A tryptophan in the last helix of the target, a bacterial PemK-like protein, sits where a hydrophobic helical surface meets an exposed strand edge. A 76-residue minibinder covers this site, laying its first helix against the target's helix and pairing its third strand with the edge. Every structure and outcome here is a prediction, with no experimental measurement behind it.

Target sequence: MAIVGQIVLFKFPQTNLAIGKLRPALLIKPLINNYDDWLVWMISTKTGQELTGIDEIITPNDQDFKQTGLKSESVFRVSRLAVVSEKILLGKIGEISTERLERIKINLANWILSN

Starting binder: SPYESLSKEELDKALLRALVDILLGGPKEEAGERALAAINKVLARKFAKKTQTKDGVAYEYKVRGLDIFRPAPVNQ

The two are predicted to dock like this:
Amino acid sequence: MAIVGQIVLFKFPQTNLAIGKLRPALLIKPLINNYDDWLVWMISTKTGQELTGIDEIITPNDQDFKQTGLKSESVFRVSRLAVVSEKILLGKIGEISTERLERIKINLANWILSN
Amino acid sequence: SPYESLSKEELDKALLRALVDILLGGPKEEAGERALAAINKVLARKFAKKTQTKDGVAYEYKVRGLDIFRPAPVNQ
């Protein structure tokens, strides 16, 4: 059963990959519609990428890192949202702390409102 | 749907408002969820960039530096 704040694996399309690559994503909100969709944020283990000032970094030193199931320093790409069908959700690997989830949500909302 | 007749600019504003309502929660949260779902349907049909993949068509839409997309389902 999918729950807000969980980190799950999705098979995300990439034009150059013959075998679908599993990507972690953070479940943000279920959407009530005919498709049982979820609003999610992408997670990347590739650090040093462009950050918009709202993307969130988690490191092995963070208290909630071990519970996430992530293997290394990662970036929650808060600026890259996806609406995904529950049908492509493959499984839970962990979850983030409530404090981190609320911080990310508030930071993105404030960023949208400041313009 | 009330979103079908909106211009791209109007739809962008509605999308960002829906996101704020969802992120902040409170009394407008559920309305924001319904709005986002409805807006995403219109975006996918009328404005999103479509990319053919092995798993079907993926949709991508950008507003103010935010990427919003619907990956192709693995099993259709």

Each trial makes one or more swaps in the incumbent, the best design so far. Swaps are always in the binder, and the residues they touch belong to the target.

Binder D67, in the third strand, pairs its backbone with target S79 and L81 and forms a salt bridge with R80. Where does the D67T variant land relative to the starting design?

Above it, by prediction, so D67T is carried forward. T67 keeps the backbone pairing and still lies against target R80, without the salt bridge. Threonine's branched side chain favors strand geometry, which may be worth more here than aspartate's charge.

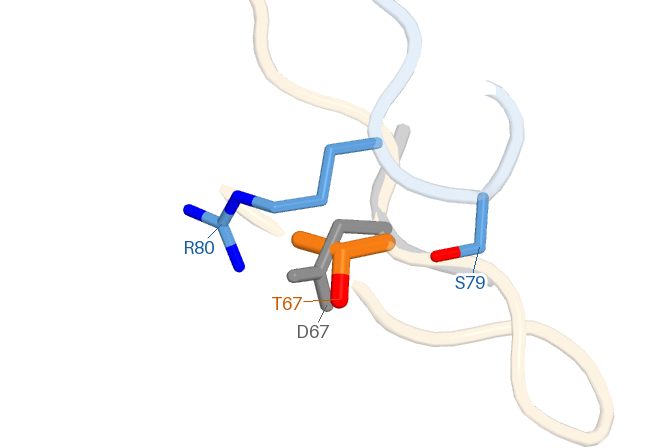
D67T beside target S79 and R80, with the old side chain gray, the new one orange and target residues blue. Throughout, dashed lines are the polar contacts of just the one model drawn; some don't hold up in repeat predictions, and the text doesn't count them.

Binder E60, in the second strand, only grazes target R80. Where does the E60D variant stand against the incumbent?

Level with it in predicted binding, and the swap is not kept. The shorter D60 makes no lasting target contact, suggesting that the brush with R80 contributes little.

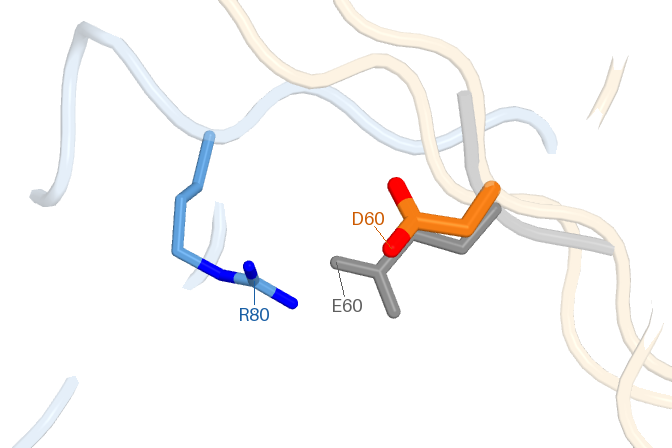
E60D near target R80.

Binder P71, in the third strand, rests on target P13, V84 and I88. Should P71R go into the affinity-maturation round?

It is optional, as computed binding seems unaffected, and proline stays. R71 keeps target P13 and I88, leaves V84 and adds a backbone hydrogen bond with V83. Unlike proline, arginine has a backbone NH to offer, so extra pairing may offset lost packing.

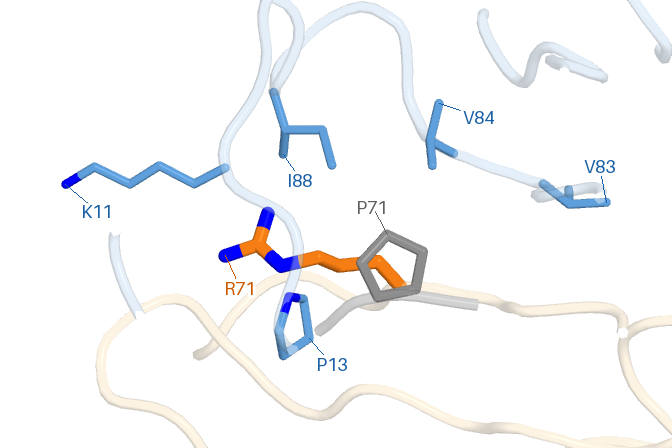
P71R with target P13, V83, V84 and I88.

Binder I22, in the first helix, leans on target K29, while I68, in the third strand, lightly meets target L81 and V83. Would I22E+I68E strengthen the binder's grip?

No, the predicted grip is far weaker, and the pair is dropped. The variant cannot be placed reliably on the target, so there are no new contacts to read. Putting charges in hydrophobic positions may disturb the fold or the interface, but neither swap can be blamed alone.

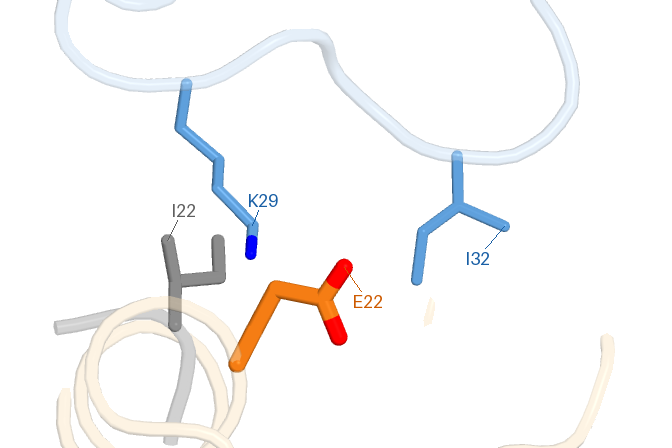
The I22E position with target K29 and I32.

Binder E33, in the second helix, touches target I32, and the binder's loop residue K54 skims target Q14. Where does E33I+K54Q land relative to the incumbent?

On par in the prediction, so neither swap is kept. I33 reaches target L31 as well as I32, and Q54 remains at the fringe of Q14. The added hydrophobic contact brings no evident net benefit in this pairing.

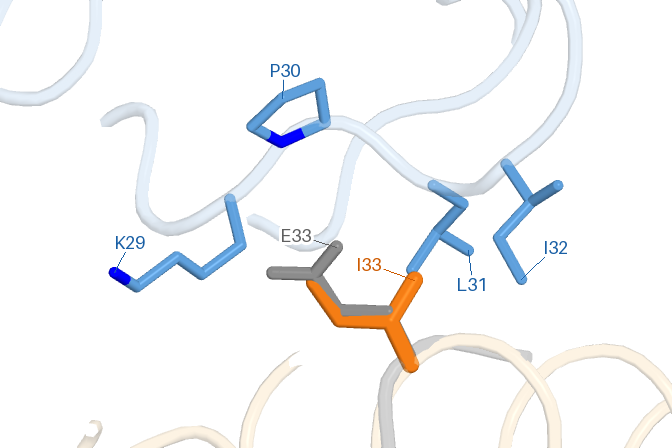
E33I beside target K29, P30, L31 and I32.

Binder F69 sits against target P13 and A82 while its backbone pairs with L81 and V83. How does F69W stand against the incumbent in binding the target?

The two are modelled as level, and phenylalanine stays. W69 trades target P13 for F12 and preserves the rest, so the site apparently has room for a larger ring without rewarding it.

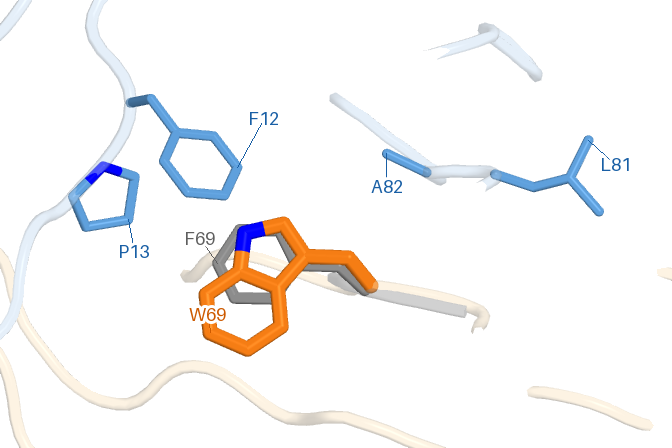
F69W among target F12, P13, L81 and A82.

Binder K54 makes only glancing contact with target Q14 from its loop. Should K54I go into affinity maturation?

No, it is predicted to undermine binding severely. I54 of the binder finds no steady partner, and the binder's helices lose contacts with target W41, I32 and N33. The local contacts do not explain so large a fall. Since glutamine is tolerated here alongside E33I, the loop may accommodate a flexible polar residue better than a branched hydrophobic one.

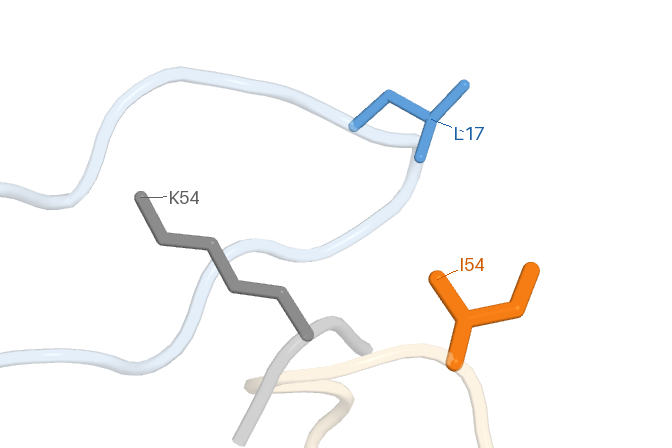
K54I near target L17, with the old binder laid onto the new pose.

Binder L23, in the first helix, nestles among target W41, K105, L108 and A109. Would L23R tighten the binder's hold?

No, the computed hold is much weaker, and leucine stays. No trustworthy bound arrangement emerges. A largely hydrophobic pocket probably cannot accept arginine's length or repay the cost of stripping water from its charge.

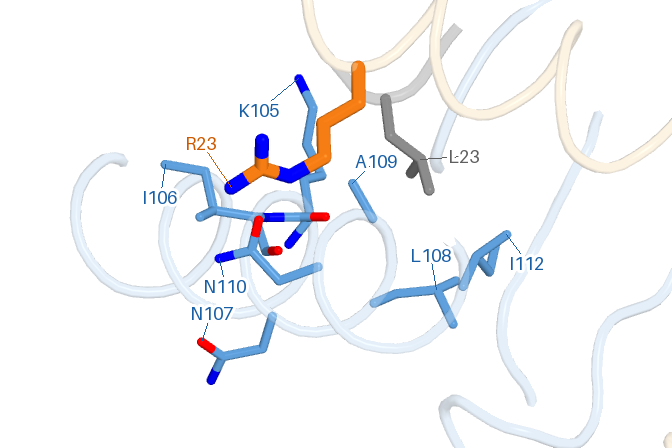
L23R near target K105, L108, A109 and I112, with the variant laid onto the earlier design's pose.

Binder T67 pairs with the backbone of target S79 and L81 and rests against R80. Where does T67F land relative to the incumbent?

Below it in predicted binding, so threonine stays. F67 keeps the hydrogen bond to target S79 but loses the one to L81, along with the R80 contact. The bulky ring likely pries at a strand pairing that the smaller aspartate and threonine both allow.

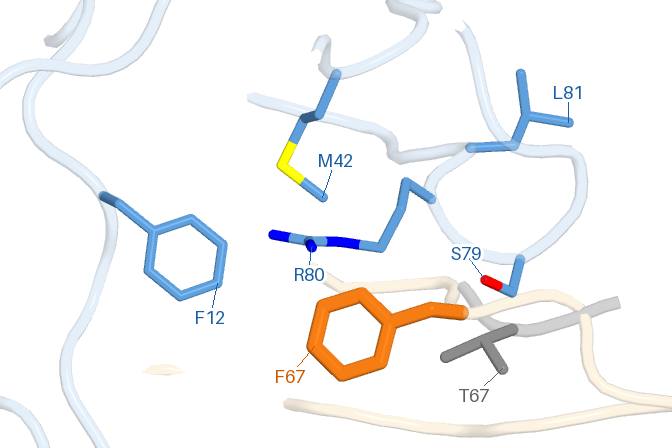
T67F with target F12, M42, S79, R80 and L81.

The ring of binder F69 lies on target P13 and A82. Where does F69Y stand compared with the incumbent?

Level, according to the prediction, and the incumbent is unchanged. Y69 contacts target F12 and A82 with its backbone pairing intact. As with tryptophan, one aromatic ring seems to serve about as well as another.

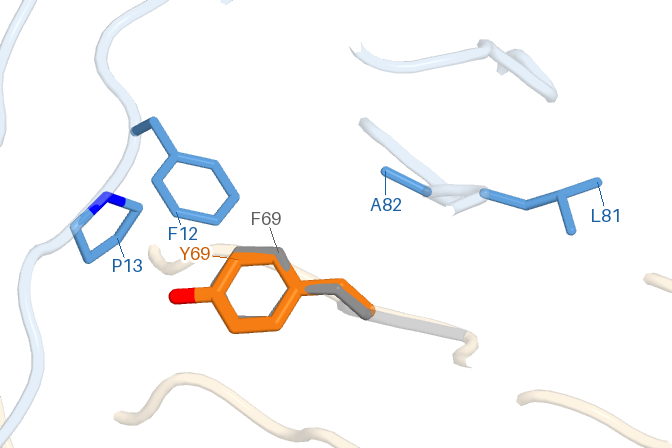
F69Y beside target F12, P13, L81 and A82.

Binder T51, in the first strand, touches target T15, and the binder's loop residue G65 just reaches target S79 and W111. Does T51L+G65L belong in the affinity-maturation round?

No, binding is expected to suffer greatly. L51 still meets target T15 and L65 presses on V78 and W111, but the binder's helices lose contacts with target W41 and I32. Glycine may permit a turn that leucine strains, although the swaps are not tested separately.

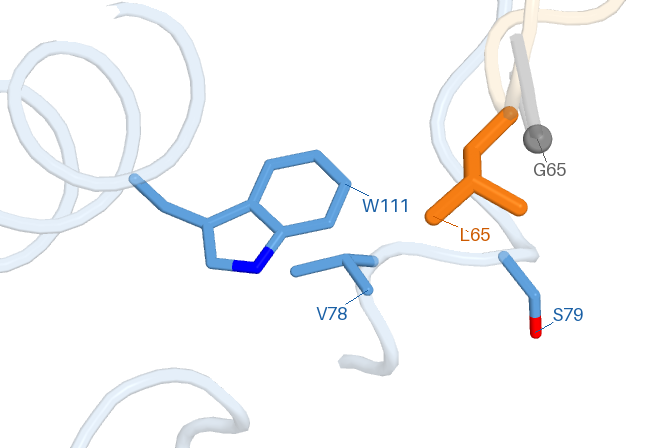
G65L near target V78, S79 and W111, with the old binder laid onto the new pose.

Binder L16, in the first helix, touches target I112, while L66, in the third strand, fits among target S79, L81, L108, W111 and I112. Would L16V+L66V strengthen the grip?

No, modelled binding stays roughly where it is, and both leucines remain. V16 still reaches target I112, and V66 retains L81, W111 and I112. The smaller side chains seem to preserve enough of the hydrophobic patch.

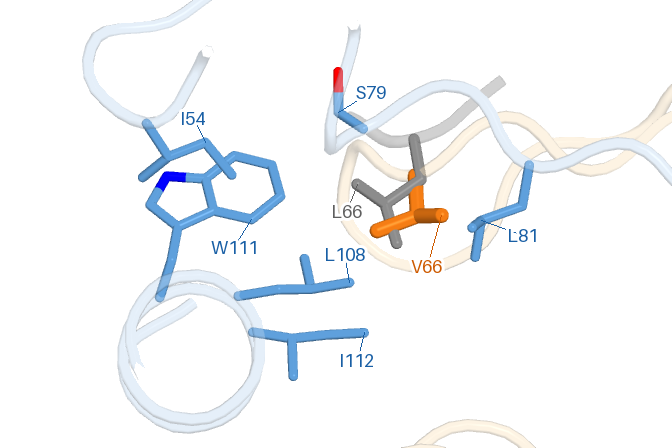
L66V among target S79, L81, L108, W111 and I112.

Binder F69 contacts target P13 and A82, and V74, in the binder's tail, rests on target I88. Where does F69Y+V74P land against the incumbent?

On par, as computed, so the pair is set aside. Y69 lies against target R80 and A82, and P74 touches K87 as well as I88. Binder L66 meanwhile loses target L108 and I112, so gains and losses may cancel.

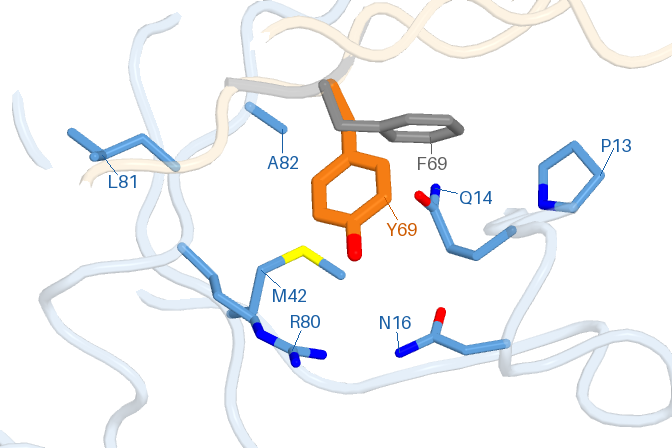
F69Y with target P13, M42, R80, L81 and A82.

Binder I68 has only slight contact with target L81 and V83. Where does I68A stand relative to the incumbent?

Far behind it in the prediction, and isoleucine stays. A68 grazes target L81 and A82, while binder L23 loses target W41 and binder L66 loses target S79. Isoleucine may brace the strand and the binder's own core, a role that would also fit the poor result of I22E+I68E.

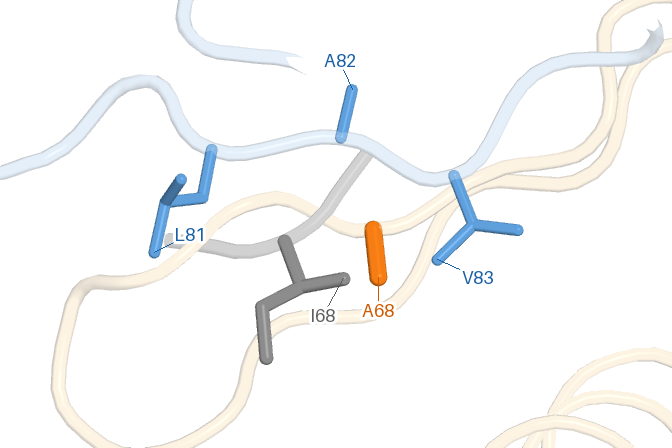
I68A beside target L81, A82 and V83.

Binder G56, in the second strand, has no regular target partner, while F69 meets target P13 and A82. Should G56I+F69Y go into affinity maturation?

Yes, it is predicted to boost binding, and both swaps join the incumbent. I56 reaches target F12, and Y69 rests on R80 and A82. The neighboring binder loop also gains hydrogen bonds to target T15 and R23. Because F69Y alone is neutral on the same background, G56I appears to make the difference, at least with tyrosine present, probably by covering the ring of target F12.

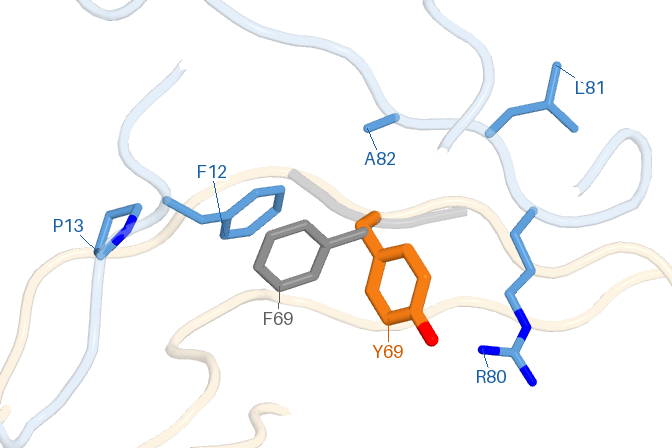
F69Y among target F12, P13, R80, L81 and A82.

Binder K41, in the second helix, holds no persistent target contact in the incumbent. Would K41R strengthen how the binder grips the target?

Yes, predicted binding strengthens, and this variant becomes the incumbent. R41 lies against target Y35 and forms a salt bridge with D37, though the binder loop's hydrogen bonds to target T15 and R23 disappear. Arginine's flat, charged tip may engage an aromatic ring and a carboxylate together better than lysine's amine can.

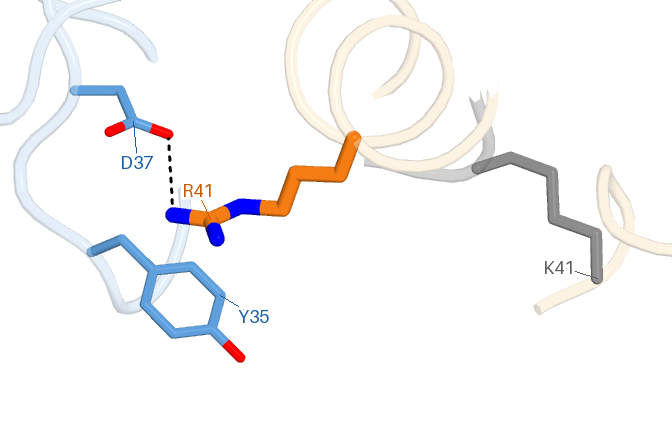
K41R with target Y35 and D37, with the old binder laid onto the new pose.

Binder L23 sits against target K105, L108 and A109, and L36, in the binder's second helix, covers target L31 and L39. Where does L23S+L36Y land relative to the incumbent?

Far below it by prediction, with no dependable model of the complex, so both leucines stay. Serine may leave the pocket underfilled, and tyrosine may crowd its neighbors. Either or both could be responsible.

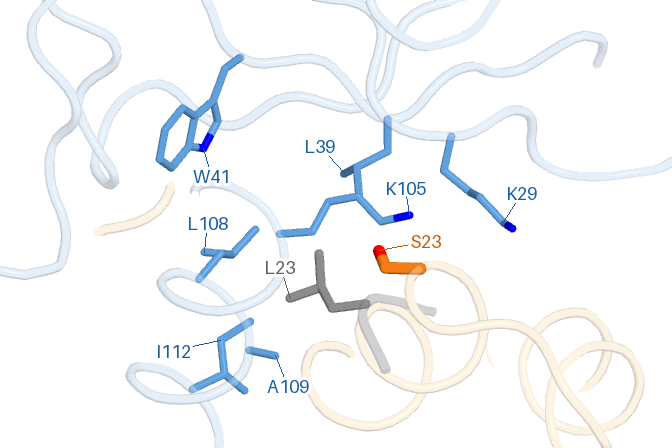
The L23S position with target W41, K105, L108 and A109.

Binder N40 touches target V83, and the adjacent R41 engages target Y35 and D37. How does N40M+R41D stand against the incumbent?

Level in computed binding, and the pair is not adopted. M40 stays on target V83, while D41 has no stable contact with the target. Methionine might compensate for losing arginine, but the contacts do not show how. The result cautions against treating that salt bridge as essential, or as the whole explanation for K41R.

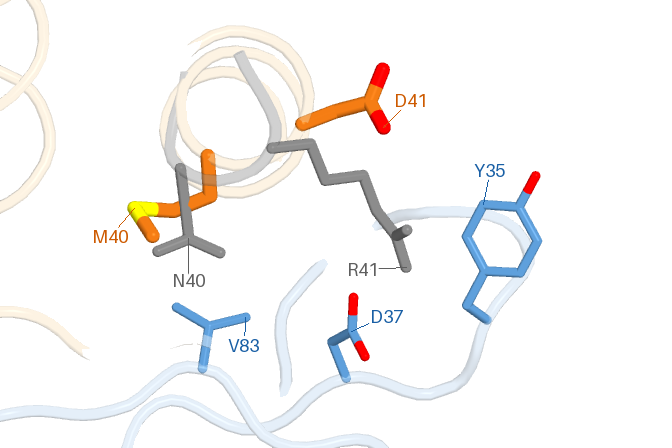
N40M+R41D near target Y35, D37 and V83.

In the binder's third strand, L66 contacts target S79, L81 and W111, and R70 forms a salt bridge with target D37. Should L66T+R70Y enter the affinity-maturation round?

No, predicted binding falls sharply. T66 keeps the same neighbors, while Y70 lies on target V83 and gives up the salt bridge. A polar hydroxyl in the hydrophobic patch, the lost charge pairing, or both could account for the fall.

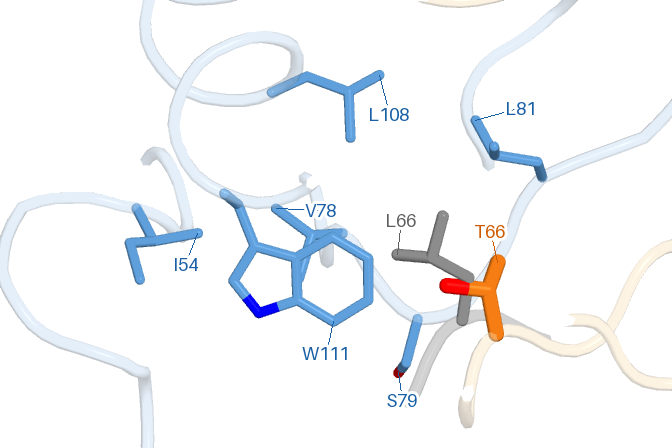
L66T among target S79, L81, L108 and W111.

The best design overall carries K41R+G56I+D67T+F69Y. It ranks far above the start in predicted binding, and its interface is modelled with confidence.

Its sequence: SPYESLSKEELDKALLRALVDILLGGPKEEAGERALAAINRVLARKFAKKTQTKDIVAYEYKVRGLTIYRPAPVNQ

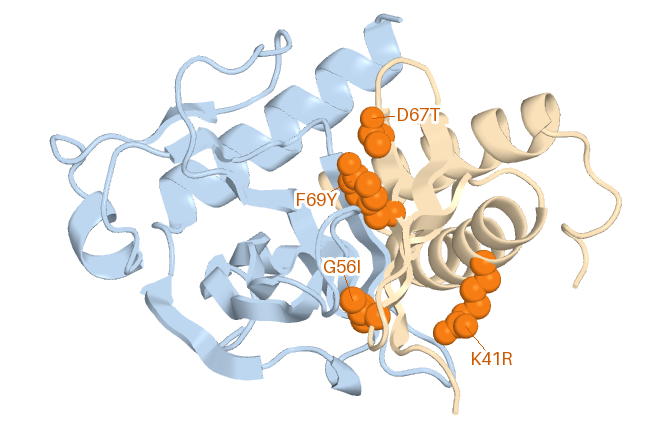
The whole final complex, with the target pale blue, the binder pale orange and side chains that differ from the start as orange spheres.

What, then, does this target want from a binder?

The predictions favor a strand paired with the backbone of target S79, L81 and V83. Along that binder strand, they prefer compact threonine at 67, isoleucine at 68 despite its light target contact, and an aromatic ring at 69, where phenylalanine, tyrosine and tryptophan fare alike. A hydrophobic residue at 66 against target W111 and arginine at 70 facing target D37 are the safer choices, though the evidence comes from paired swaps.

Beside the strand, they favor leucine at binder 23, seated against target L108 and A109, with hydrophobic support from binder 16, 19, 20 and 36. At the edges, they reward isoleucine at binder 56 over target F12, and arginine rather than lysine at binder 41 near target Y35 and D37.

They count against arginine at binder 23, a bulky ring at 67, alanine at 68 and isoleucine at 54, as well as the pairs I22E+I68E, T51L+G65L, L23S+L36Y and L66T+R70Y. Positions 54 and 68 show that a binder residue can matter greatly to predicted binding while hardly touching the target.